# Side-chain chemistry of a minibinder against an anti-sigma factor antagonist

A surface that mixes hydrophobic side chains with arginines poses a chemical problem: a binder must bury the former without stripping water from charges that it cannot compensate. The site considered here, on an anti-sigma factor antagonist from Streptomycetaceae, was of this kind. All structures and binding effects described below were computed, and none was measured.

Target sequence, possibly a single domain: MDDEFDITSVCDAGGETVLAVSGEVDVATGELLHRRLAQVLAHRRDLVVDLSAVTFFDCSGLRVLMAARRRAALAGVGLRLRGLSPSVERVLRFTRLRSVFTVDPEPASRVRALAARPGRRPPGGPGLAHSA

Starting 77-residue minibinder: PLSPAQRERRRQLENGVHVILMVETERDPELSIEEAKEKIRETFSDPEEGVDEEERAFVLEAAEEYMEEYQRERAAA

Here is the predicted structure of the unmutated complex.
Amino acid sequence: MDDEFDITSVCDAGGETVLAVSGEVDVATGELLHRRLAQVLAHRRDLVVDLSAVTFFDCSGLRVLMAARRRAALAGVGLRLRGLSPSVERVLRFTRLRSVFTVDPEPASRVRALAARPGRRPPGGPGLAHSA
Amino acid sequence: PLSPAQRERRRQLENGVHVILMVETERDPELSIEEAKEKIRETFSDPEEGVDEEERAFVLEAAEEYMEEYQRERAAA
Repeated sequence: MDDEFDITSVCDAGGETVLAVSGEVDVATGELLHRRLAQVLAHRRDLVVDLSAVTFFDCSGLRVLMAARRRAALAGVGLRLRGLSPSVERVLRFTRLRSVFTVDPEPASRVRALAARPGRRPPGGPGLAHSA
Repeated sequence: PLSPAQRERRRQLENGVHVILMVETERDPELSIEEAKEKIRETFSDPEEGVDEEERAFVLEAAEEYMEEYQRERAAA
């Protein structure tokens, strides 16, 4: 089973910390996440929390993120979320609290893939009309 | 009596109530208990969340308790 809870962090060249969370965030693992977020925020570096690999998330996890938001504000550092998995997205939508967080935009590759539908010719392209 | 899974479910629902009302009272410090309960009722009426009637009663009670404490602390400040 690959749903084990894990937290990893890296500090990139810009001085920003990226904390990646994977697995299930519940009452018990949320306490571990809470402690790790407090430790990282004590370093007073801007923080991105990557939630793309979270397979379970409930309001216990939401409370942890809200506590991190308050702690970041008190420390004067930025907090952003990245990669909301379906479980996280559902809770934020259900509670109507997505707007209280700063969420990184979706990757450009997803937007580009939707615009460039495979197997279709662009209608009315000047070059295509001349070569035909 | 509640099973361990039911107690954990109640705790997570209560956490949701607290976070929602913390934000709502930040936006409207004059929020009344009845307004808070209505916001909670609407939130936990989503059929996809599978909140049963006992859980709905629980979240409304939790909302009332939260608002009573909020108003008590606000009056003391």

In each round, a script mutated the running best, which was initially the starting design.

## Thr43→Trp

Binder Thr43, in helix 2, lay against target Phe94 and was mutated to tryptophan. In this variant, predicted recognition of the target was far poorer than in the running best. No reliable complex was obtained, perhaps because the indole was too large for the space.

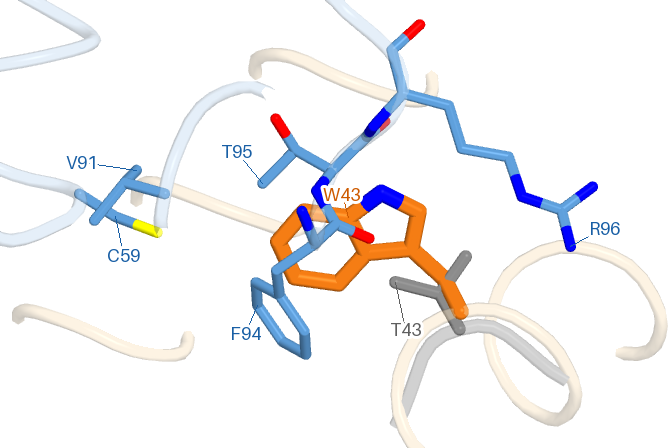
Thr43→Trp, overlaid on the earlier pose near target Phe94, Thr95 and Arg96, with the old side chain gray, the new one orange and target residues blue. Only one of the repeated predictions is pictured each time, with dashes for its possible hydrogen bonds; the text goes by what most predictions agree on, which may be fewer bonds.

## Glu8→Arg, Gln12→Arg, Asn15→Leu and Val19→Met

These mutations fell in binder helix 1. Glu8 had lain near target Asp26, Gln12 had hydrogen-bonded to the target's Cys59 backbone and Asn15 to its Ser60 and Arg63, and Val19 had contacted its Leu62, Arg63, Met66 and Leu97. Introducing the set greatly decreased predicted affinity. The binder could not be placed reliably; lost hydrogen bonds or added positive charge may have contributed.

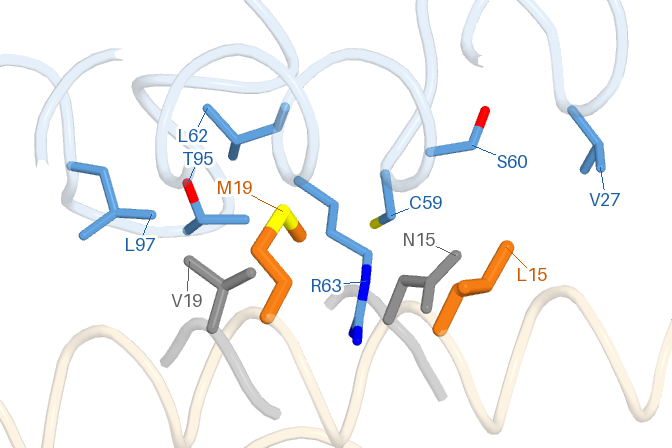
Val19→Met and Asn15→Leu near target Cys59, Ser60, Leu62 and Arg63.

## Gln12→Asn and Met22→Glu

In binder helix 1, Gln12 had touched target Asp58 and the Cys59 backbone, while Met22 rested on target Met66. The double variant was expected to bind far more strongly and became the running best. Asn12 kept the backbone hydrogen bond and added packing against target Cys59, while binder Glu22 and Glu26 formed salt bridges with target Arg70 and Arg69, respectively. Charge pairing and a closer fit were both plausible causes, but neither mutation was tested alone.

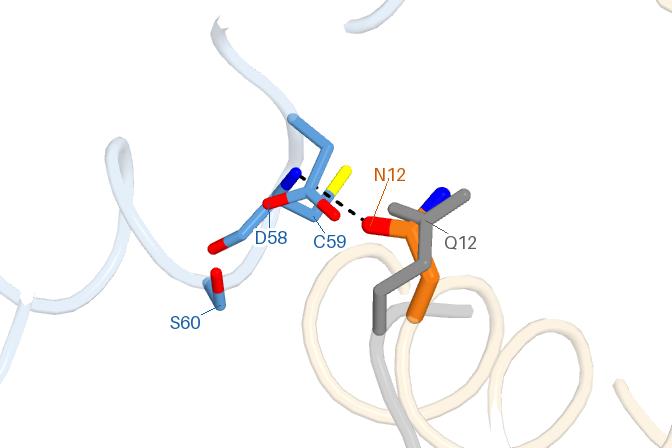
Gln12→Asn beside target Asp58, Cys59 and Ser60.

## Asn15→Thr and Gly16→Pro

Binder Asn15 had contacted target Cys59 and hydrogen-bonded to target Arg63; its neighbour Gly16 had grazed Cys59. With both replaced, modelled recognition was far poorer. Thr15 lost Arg63, Pro16 pressed against target Cys59 and Phe94, and binder Asn12 lost its contacts. Proline, which lacks a backbone amide hydrogen, probably distorted helix 1.

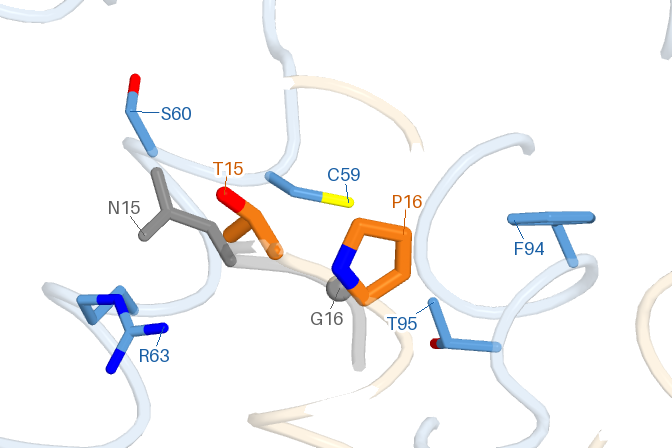
Asn15→Thr and Gly16→Pro near target Cys59, Arg63 and Phe94.

## Arg27→Tyr

Further along binder helix 1, Arg27 had only brushed target Ser99 and Val100. Introducing tyrosine decreased predicted affinity. The ring scarcely reached target Arg69 and Val100, and binder Glu22 ceased packing against target Arg70, suggesting a local disturbance with little new burial to offset it.

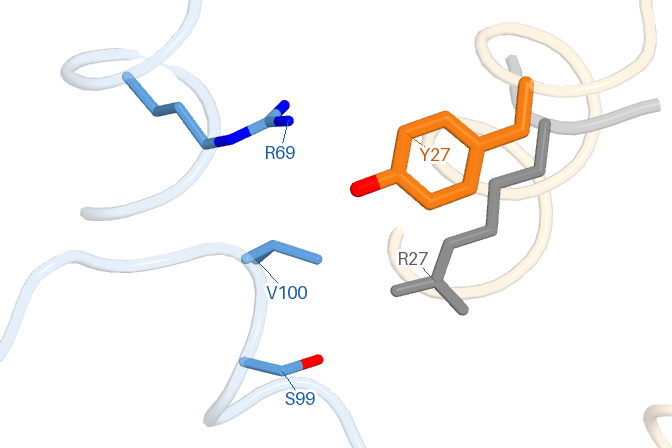
Arg27→Tyr near target Arg69, Ser99 and Val100.

## Glu49→Ser

Glu49, in a binder loop, had formed a salt bridge with target Arg90 and touched target Phe94. The serine variant was expected to bind more strongly than the running best and was carried forward. Ser49 retained the Phe94 contact, while binder Glu48 now lay against Arg90 and paired with target Arg93. Binder Asn12 also gained a hydrogen bond to the target's Ser60 backbone. The smaller residue may have let the loop settle more favourably.

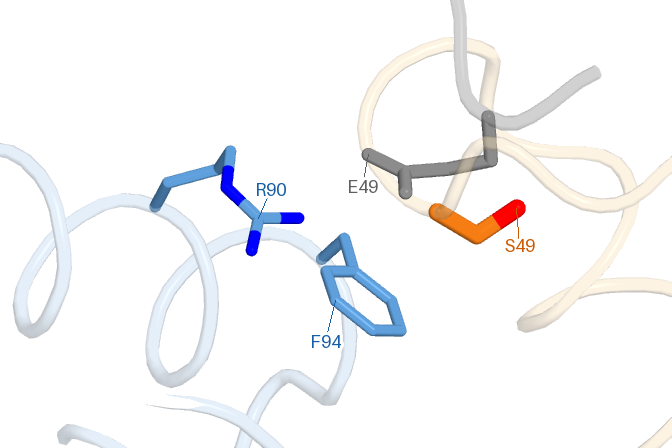
Glu49→Ser beside target Arg90 and Phe94.

## Glu48→Tyr

Binder Glu48, which touched target Arg90 and Phe94 and paired with target Arg93, was next mutated to tyrosine. Predicted recognition was far poorer than in the running best. Tyr48 kept only the Arg90 contact, implying that the carboxylate had helped secure the loop against this basic patch.

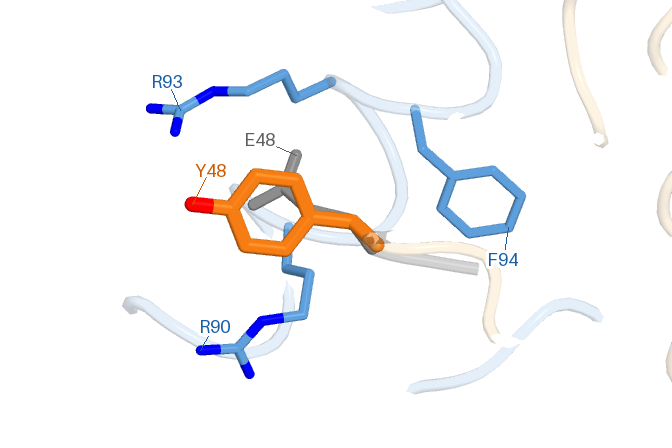
Glu48→Tyr among target Arg90, Arg93 and Phe94.

## Ile20→Val, Val23→Ile, Glu26→Val and Phe44→Met

Binder Ile20, Val23 and Phe44 had rested on target Thr95, Leu97 and Phe94, respectively; in this model binder Glu26 only skimmed target Arg69. Introducing the four mutations sharply decreased computed affinity. Val20 kept its contact and Ile23 additionally reached target Met66 and Val100, but Val26 and Met44 had no stable partner. These losses apparently outweighed the added packing.

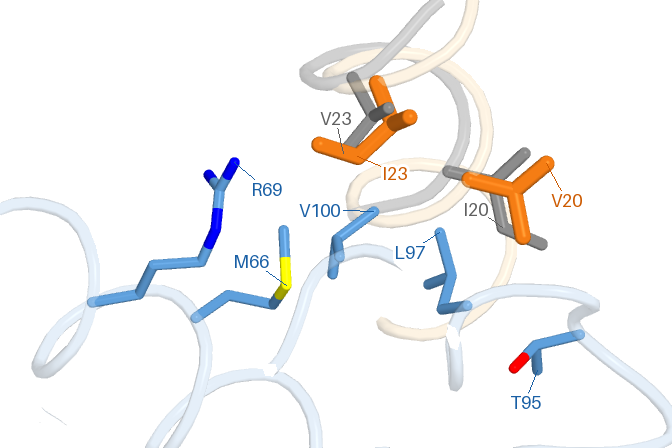
Val23→Ile and Ile20→Val near target Met66, Thr95, Leu97 and Val100.

## Gly16→Ala, Val19→Leu, Ala36→Gly and Val59→Met

Binder Gly16 had grazed target Cys59, and binder Val19 had sat against the target's Leu62, Arg63 and Met66. Ala36 and Val59, in binder helices 2 and 3, had no persistent target contact. The variant was expected to bind more strongly and became the running best.

Leu19 kept valine's partners, Ala16 lightly touched the target, and binder Leu13 and Ile20 gained contacts with target Phe94 and Leu97, respectively, although binder Asn12 and Asn15 lost some interactions. Alanine and leucine favour helices more than the residues they replaced and may have steadied helix 1, but no single mutation could be credited.

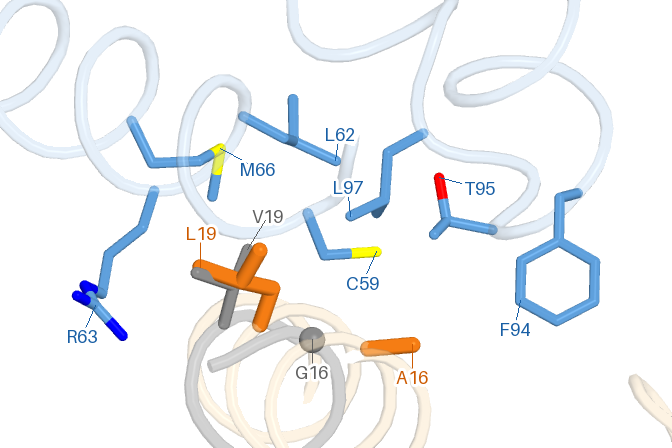
Val19→Leu and Gly16→Ala facing target Cys59, Leu62, Arg63, Met66 and Phe94.

## Glu8→Pro and Glu42→Lys

Binder Glu8 now lay near the like charge of target Asp58, and Glu42, in binder helix 2, just reached target Arg96. In the double variant, predicted recognition was about equal to that of the running best, which was retained. Pro8 made no lasting contact and Lys42 remained marginal, suggesting that these peripheral charges mattered little.

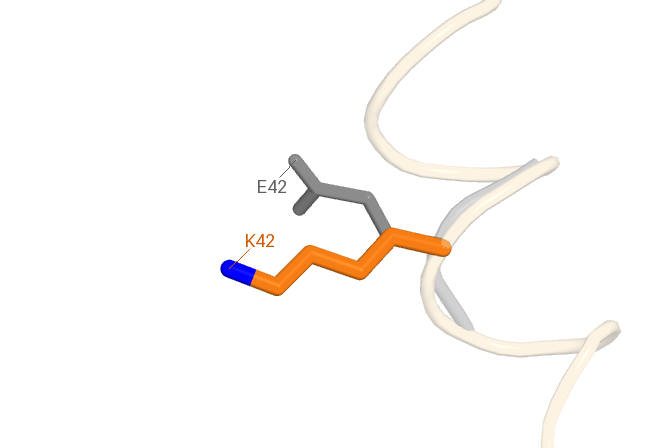
Glu42→Lys, with no target residue near enough to be drawn.

## Leu19→Gly and Ile20→Thr

Binder Leu19 had contacted target Leu62, Arg63 and Met66, and binder Ile20 the target's Thr95 and Leu97. Introducing glycine and threonine greatly decreased predicted affinity. No dependable binding mode emerged, probably because the centre of the interface had lost much of its nonpolar surface.

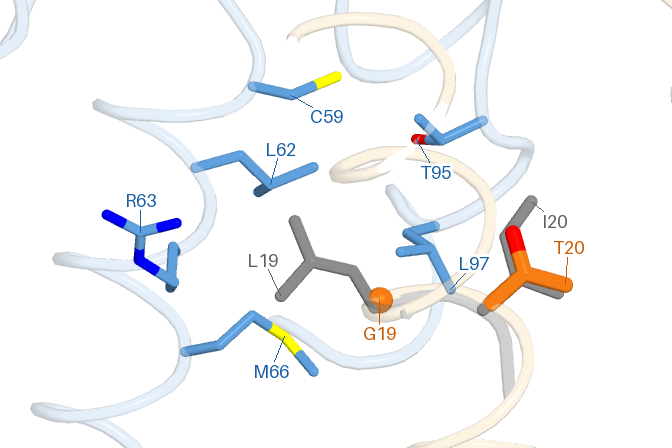
Leu19→Gly and Ile20→Thr, overlaid on the earlier pose near target Leu62, Met66, Thr95 and Leu97.

## Asn15→Thr

Binder Asn15, hydrogen-bonded to target Arg63, was now mutated alone. The variant was expected to bind on par with the running best and was not kept. Thr15 preserved the bond and lay against target Cys59 and Arg63, so a hydroxyl seemed an adequate substitute for the amide. This pointed to proline as the liability in the earlier pair, although the surrounding sequence had since changed.

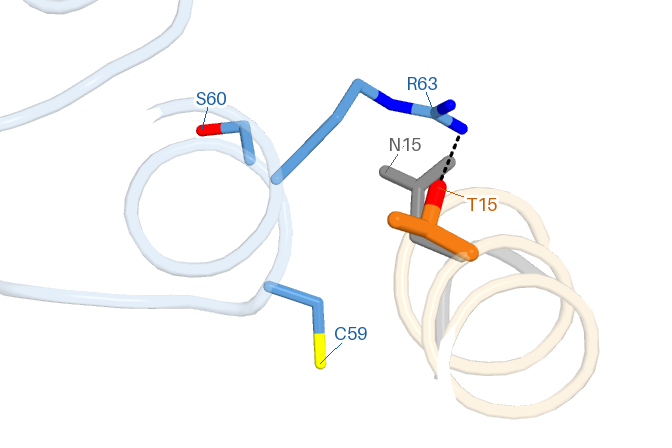
Asn15→Thr beside target Cys59, Ser60 and Arg63.

## Leu19→Arg and Glu22→Asn

Binder Leu19 had occupied the patch formed by target Leu62, Arg63 and Met66, while binder Glu22 paired with target Arg70. With both mutated, modelled recognition was far poorer. The binder's position was uncertain, but a cation beside Arg63 and removal of the charge facing Arg70 were both likely penalties.

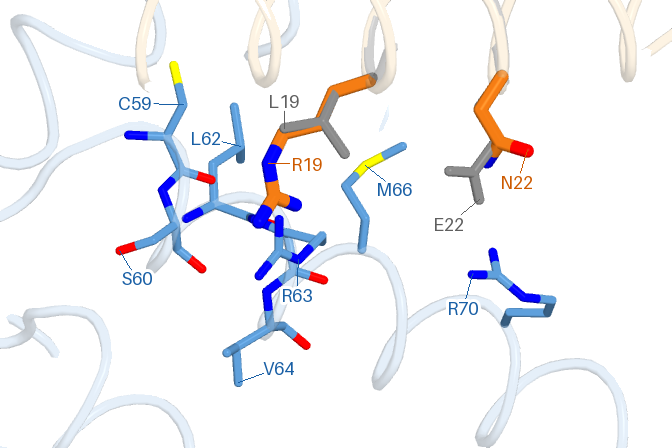
Leu19→Arg and Glu22→Asn, overlaid on the earlier pose near target Leu62, Arg63, Met66 and Arg70.

## Val51→Thr

Val51, in the binder loop, had leaned on target Phe94. Introducing threonine left predicted affinity essentially unchanged, and valine was retained. Thr51 made the same contact, presumably because the two side chains have nearly the same shape.

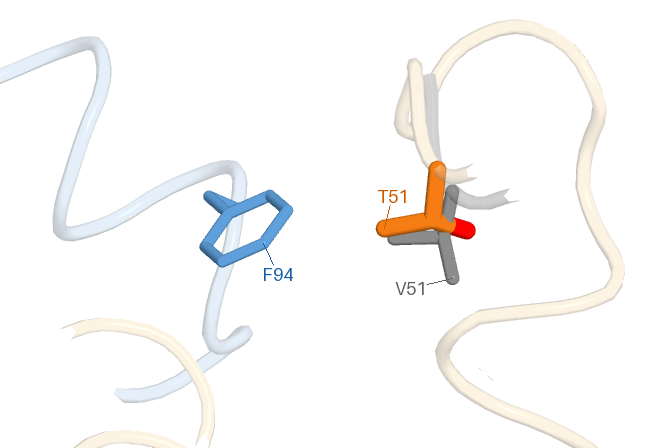
Val51→Thr beside target Phe94.

## Leu13→Lys, Glu22→Gln, Arg27→Ala and Phe44→Leu

Binder Leu13 and Phe44 had both contacted target Phe94, while binder Glu22 paired with target Arg70 and binder Arg27 brushed target Ser99 and Val100. The variant was expected to bind far more weakly. Lys13 still touched Phe94, but Leu44 and Ala27 disengaged and Gln22 formed no salt bridge. New Phe94 contacts from binder Ala16 and Met59 apparently could not replace the aromatic and ionic interactions.

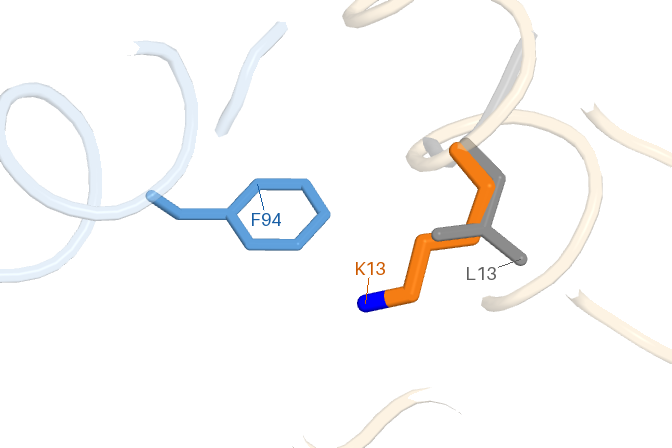
Leu13→Lys beside target Phe94.

## Phe44→Met

Phe44, which met target Phe94 from binder helix 2, was then mutated alone. In the methionine variant, predicted recognition was far poorer than in the running best. Met44 held no stable contact, although binder Ala16 reached Phe94 and binder Glu42 gained a backbone hydrogen bond with target Arg96. A flexible thioether probably could not reproduce the packing of two rings, a loss that may also have affected the earlier variants lacking Phe44.

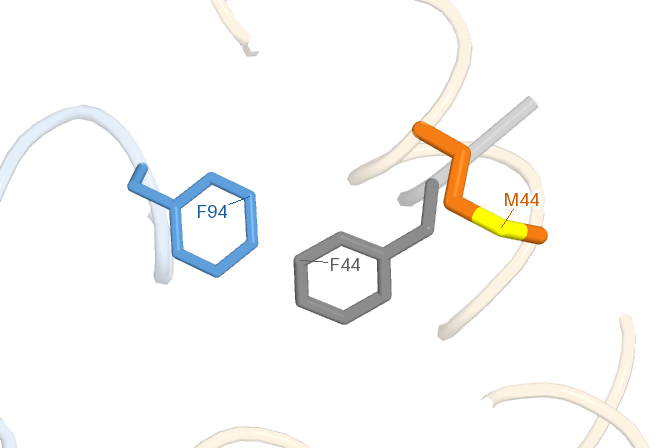
Phe44→Met beside target Phe94.

## Glu42→Val

Binder Glu42 had made only glancing contact with target Arg96. Introducing valine left computed affinity about the same, and the mutation was not kept. Val42 had no consistent target partner, as would be expected of a position at the edge of the interface.

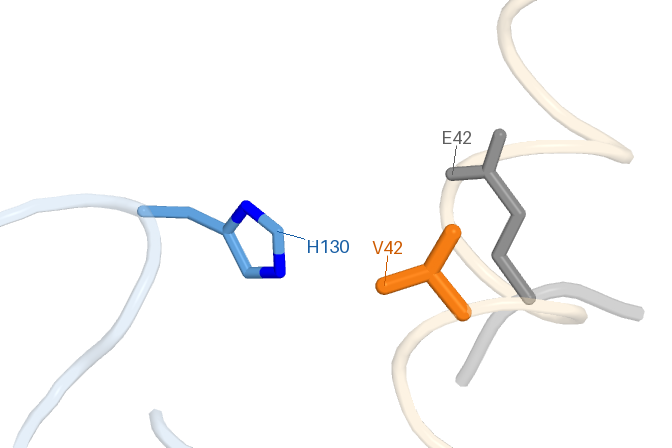
Glu42→Val shown with target His130.

## Leu19→Tyr, Ile20→Leu, Glu42→Tyr and Phe44→Met

Binder Leu19 and Ile20 had covered the surface around target Leu62, Met66 and Leu97, while binder Glu42 skimmed target Arg96 and binder Phe44 met target Phe94. The variant was expected to bind far more weakly. No trustworthy complex was modelled. Phe44→Met, already damaging alone, could have sufficed, although Tyr19 may also have crowded the interface.

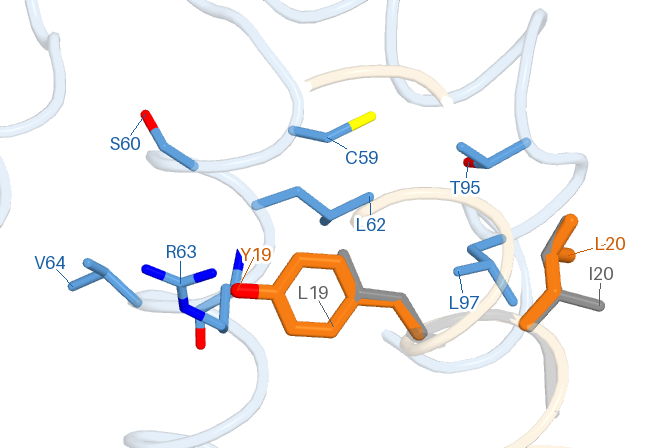
Leu19→Tyr and Ile20→Leu, overlaid on the earlier pose near target Leu62, Arg63, Thr95 and Leu97.

## Asn12→Leu, Ala16→Glu, Leu19→Ile and Ile20→Phe

Binder Asn12 had hydrogen-bonded to the target's Cys59 backbone, binder Ala16 had grazed target Cys59, Phe94 and Thr95, and binder Leu19 and Ile20 had supplied the central packing. With all four mutated, predicted recognition was far poorer. The binder could not be positioned with confidence; loss of the amide, burial of a carboxylate and altered packing were all possible causes.

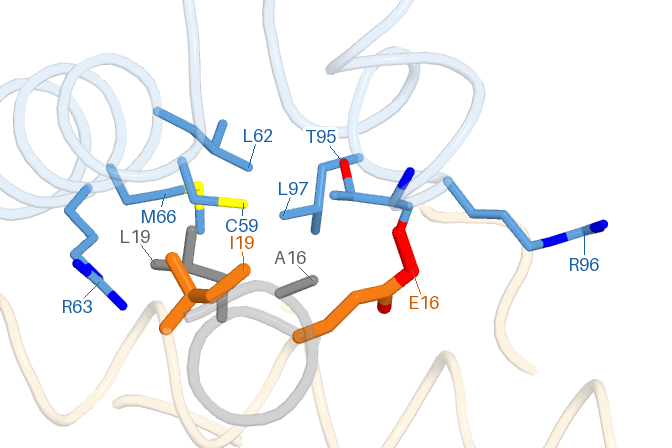
Leu19→Ile and Ala16→Glu near target Cys59, Leu62, Arg63, Met66 and Thr95.

## The resulting design and the preferences of the site

The best design overall carried Gln12→Asn, Gly16→Ala, Val19→Leu, Met22→Glu, Ala36→Gly, Glu49→Ser and Val59→Met. Its interface was modelled with confidence, and its predicted binding was far stronger than that of the starting design.

Final sequence: PLSPAQRERRRNLENAVHLILEVETERDPELSIEEGKEKIRETFSDPESGVDEEERAFMLEAAEEYMEEYQRERAAA

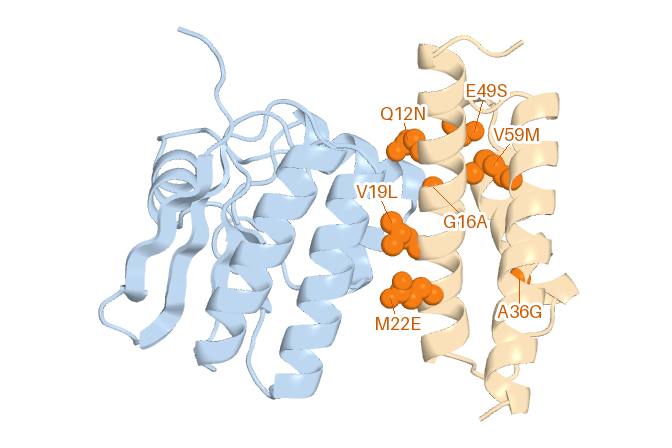
The final complex, with the target pale blue, the binder pale orange and side chains that differ from the start shown as orange spheres.

The predictions favoured a hydrophobic centre with polar and acidic residues around it. Binder Leu19, Ile20 and Val23 provided medium-sized aliphatic side chains for the surface around target Leu62, Met66 and Leu97. Binder Phe44, assisted by Leu13 and Val51, engaged target Phe94, and a single mutation supported keeping its ring. At the margins, the favoured binder residues were a short amide at position 12 for the target's Cys59 backbone, asparagine or threonine at 15 for target Arg63, and glutamates at 22 and 26 for target Arg70 and Arg69. In the loop, serine was preferred at 49 and glutamate at 48, although the latter's salt bridge was not among the final contacts.

The predictions argued against tryptophan at binder position 43, methionine at 44 and tyrosine at 27 or 48, each tested alone. Less directly, combined mutations argued against proline or glutamate at 16, removal of the charge at 22, and departures from valine or leucine at 19 and isoleucine at 20. Binder positions 8, 42 and 51 tolerated the conservative or peripheral changes made while the centre was left intact, and appeared to offer the most freedom.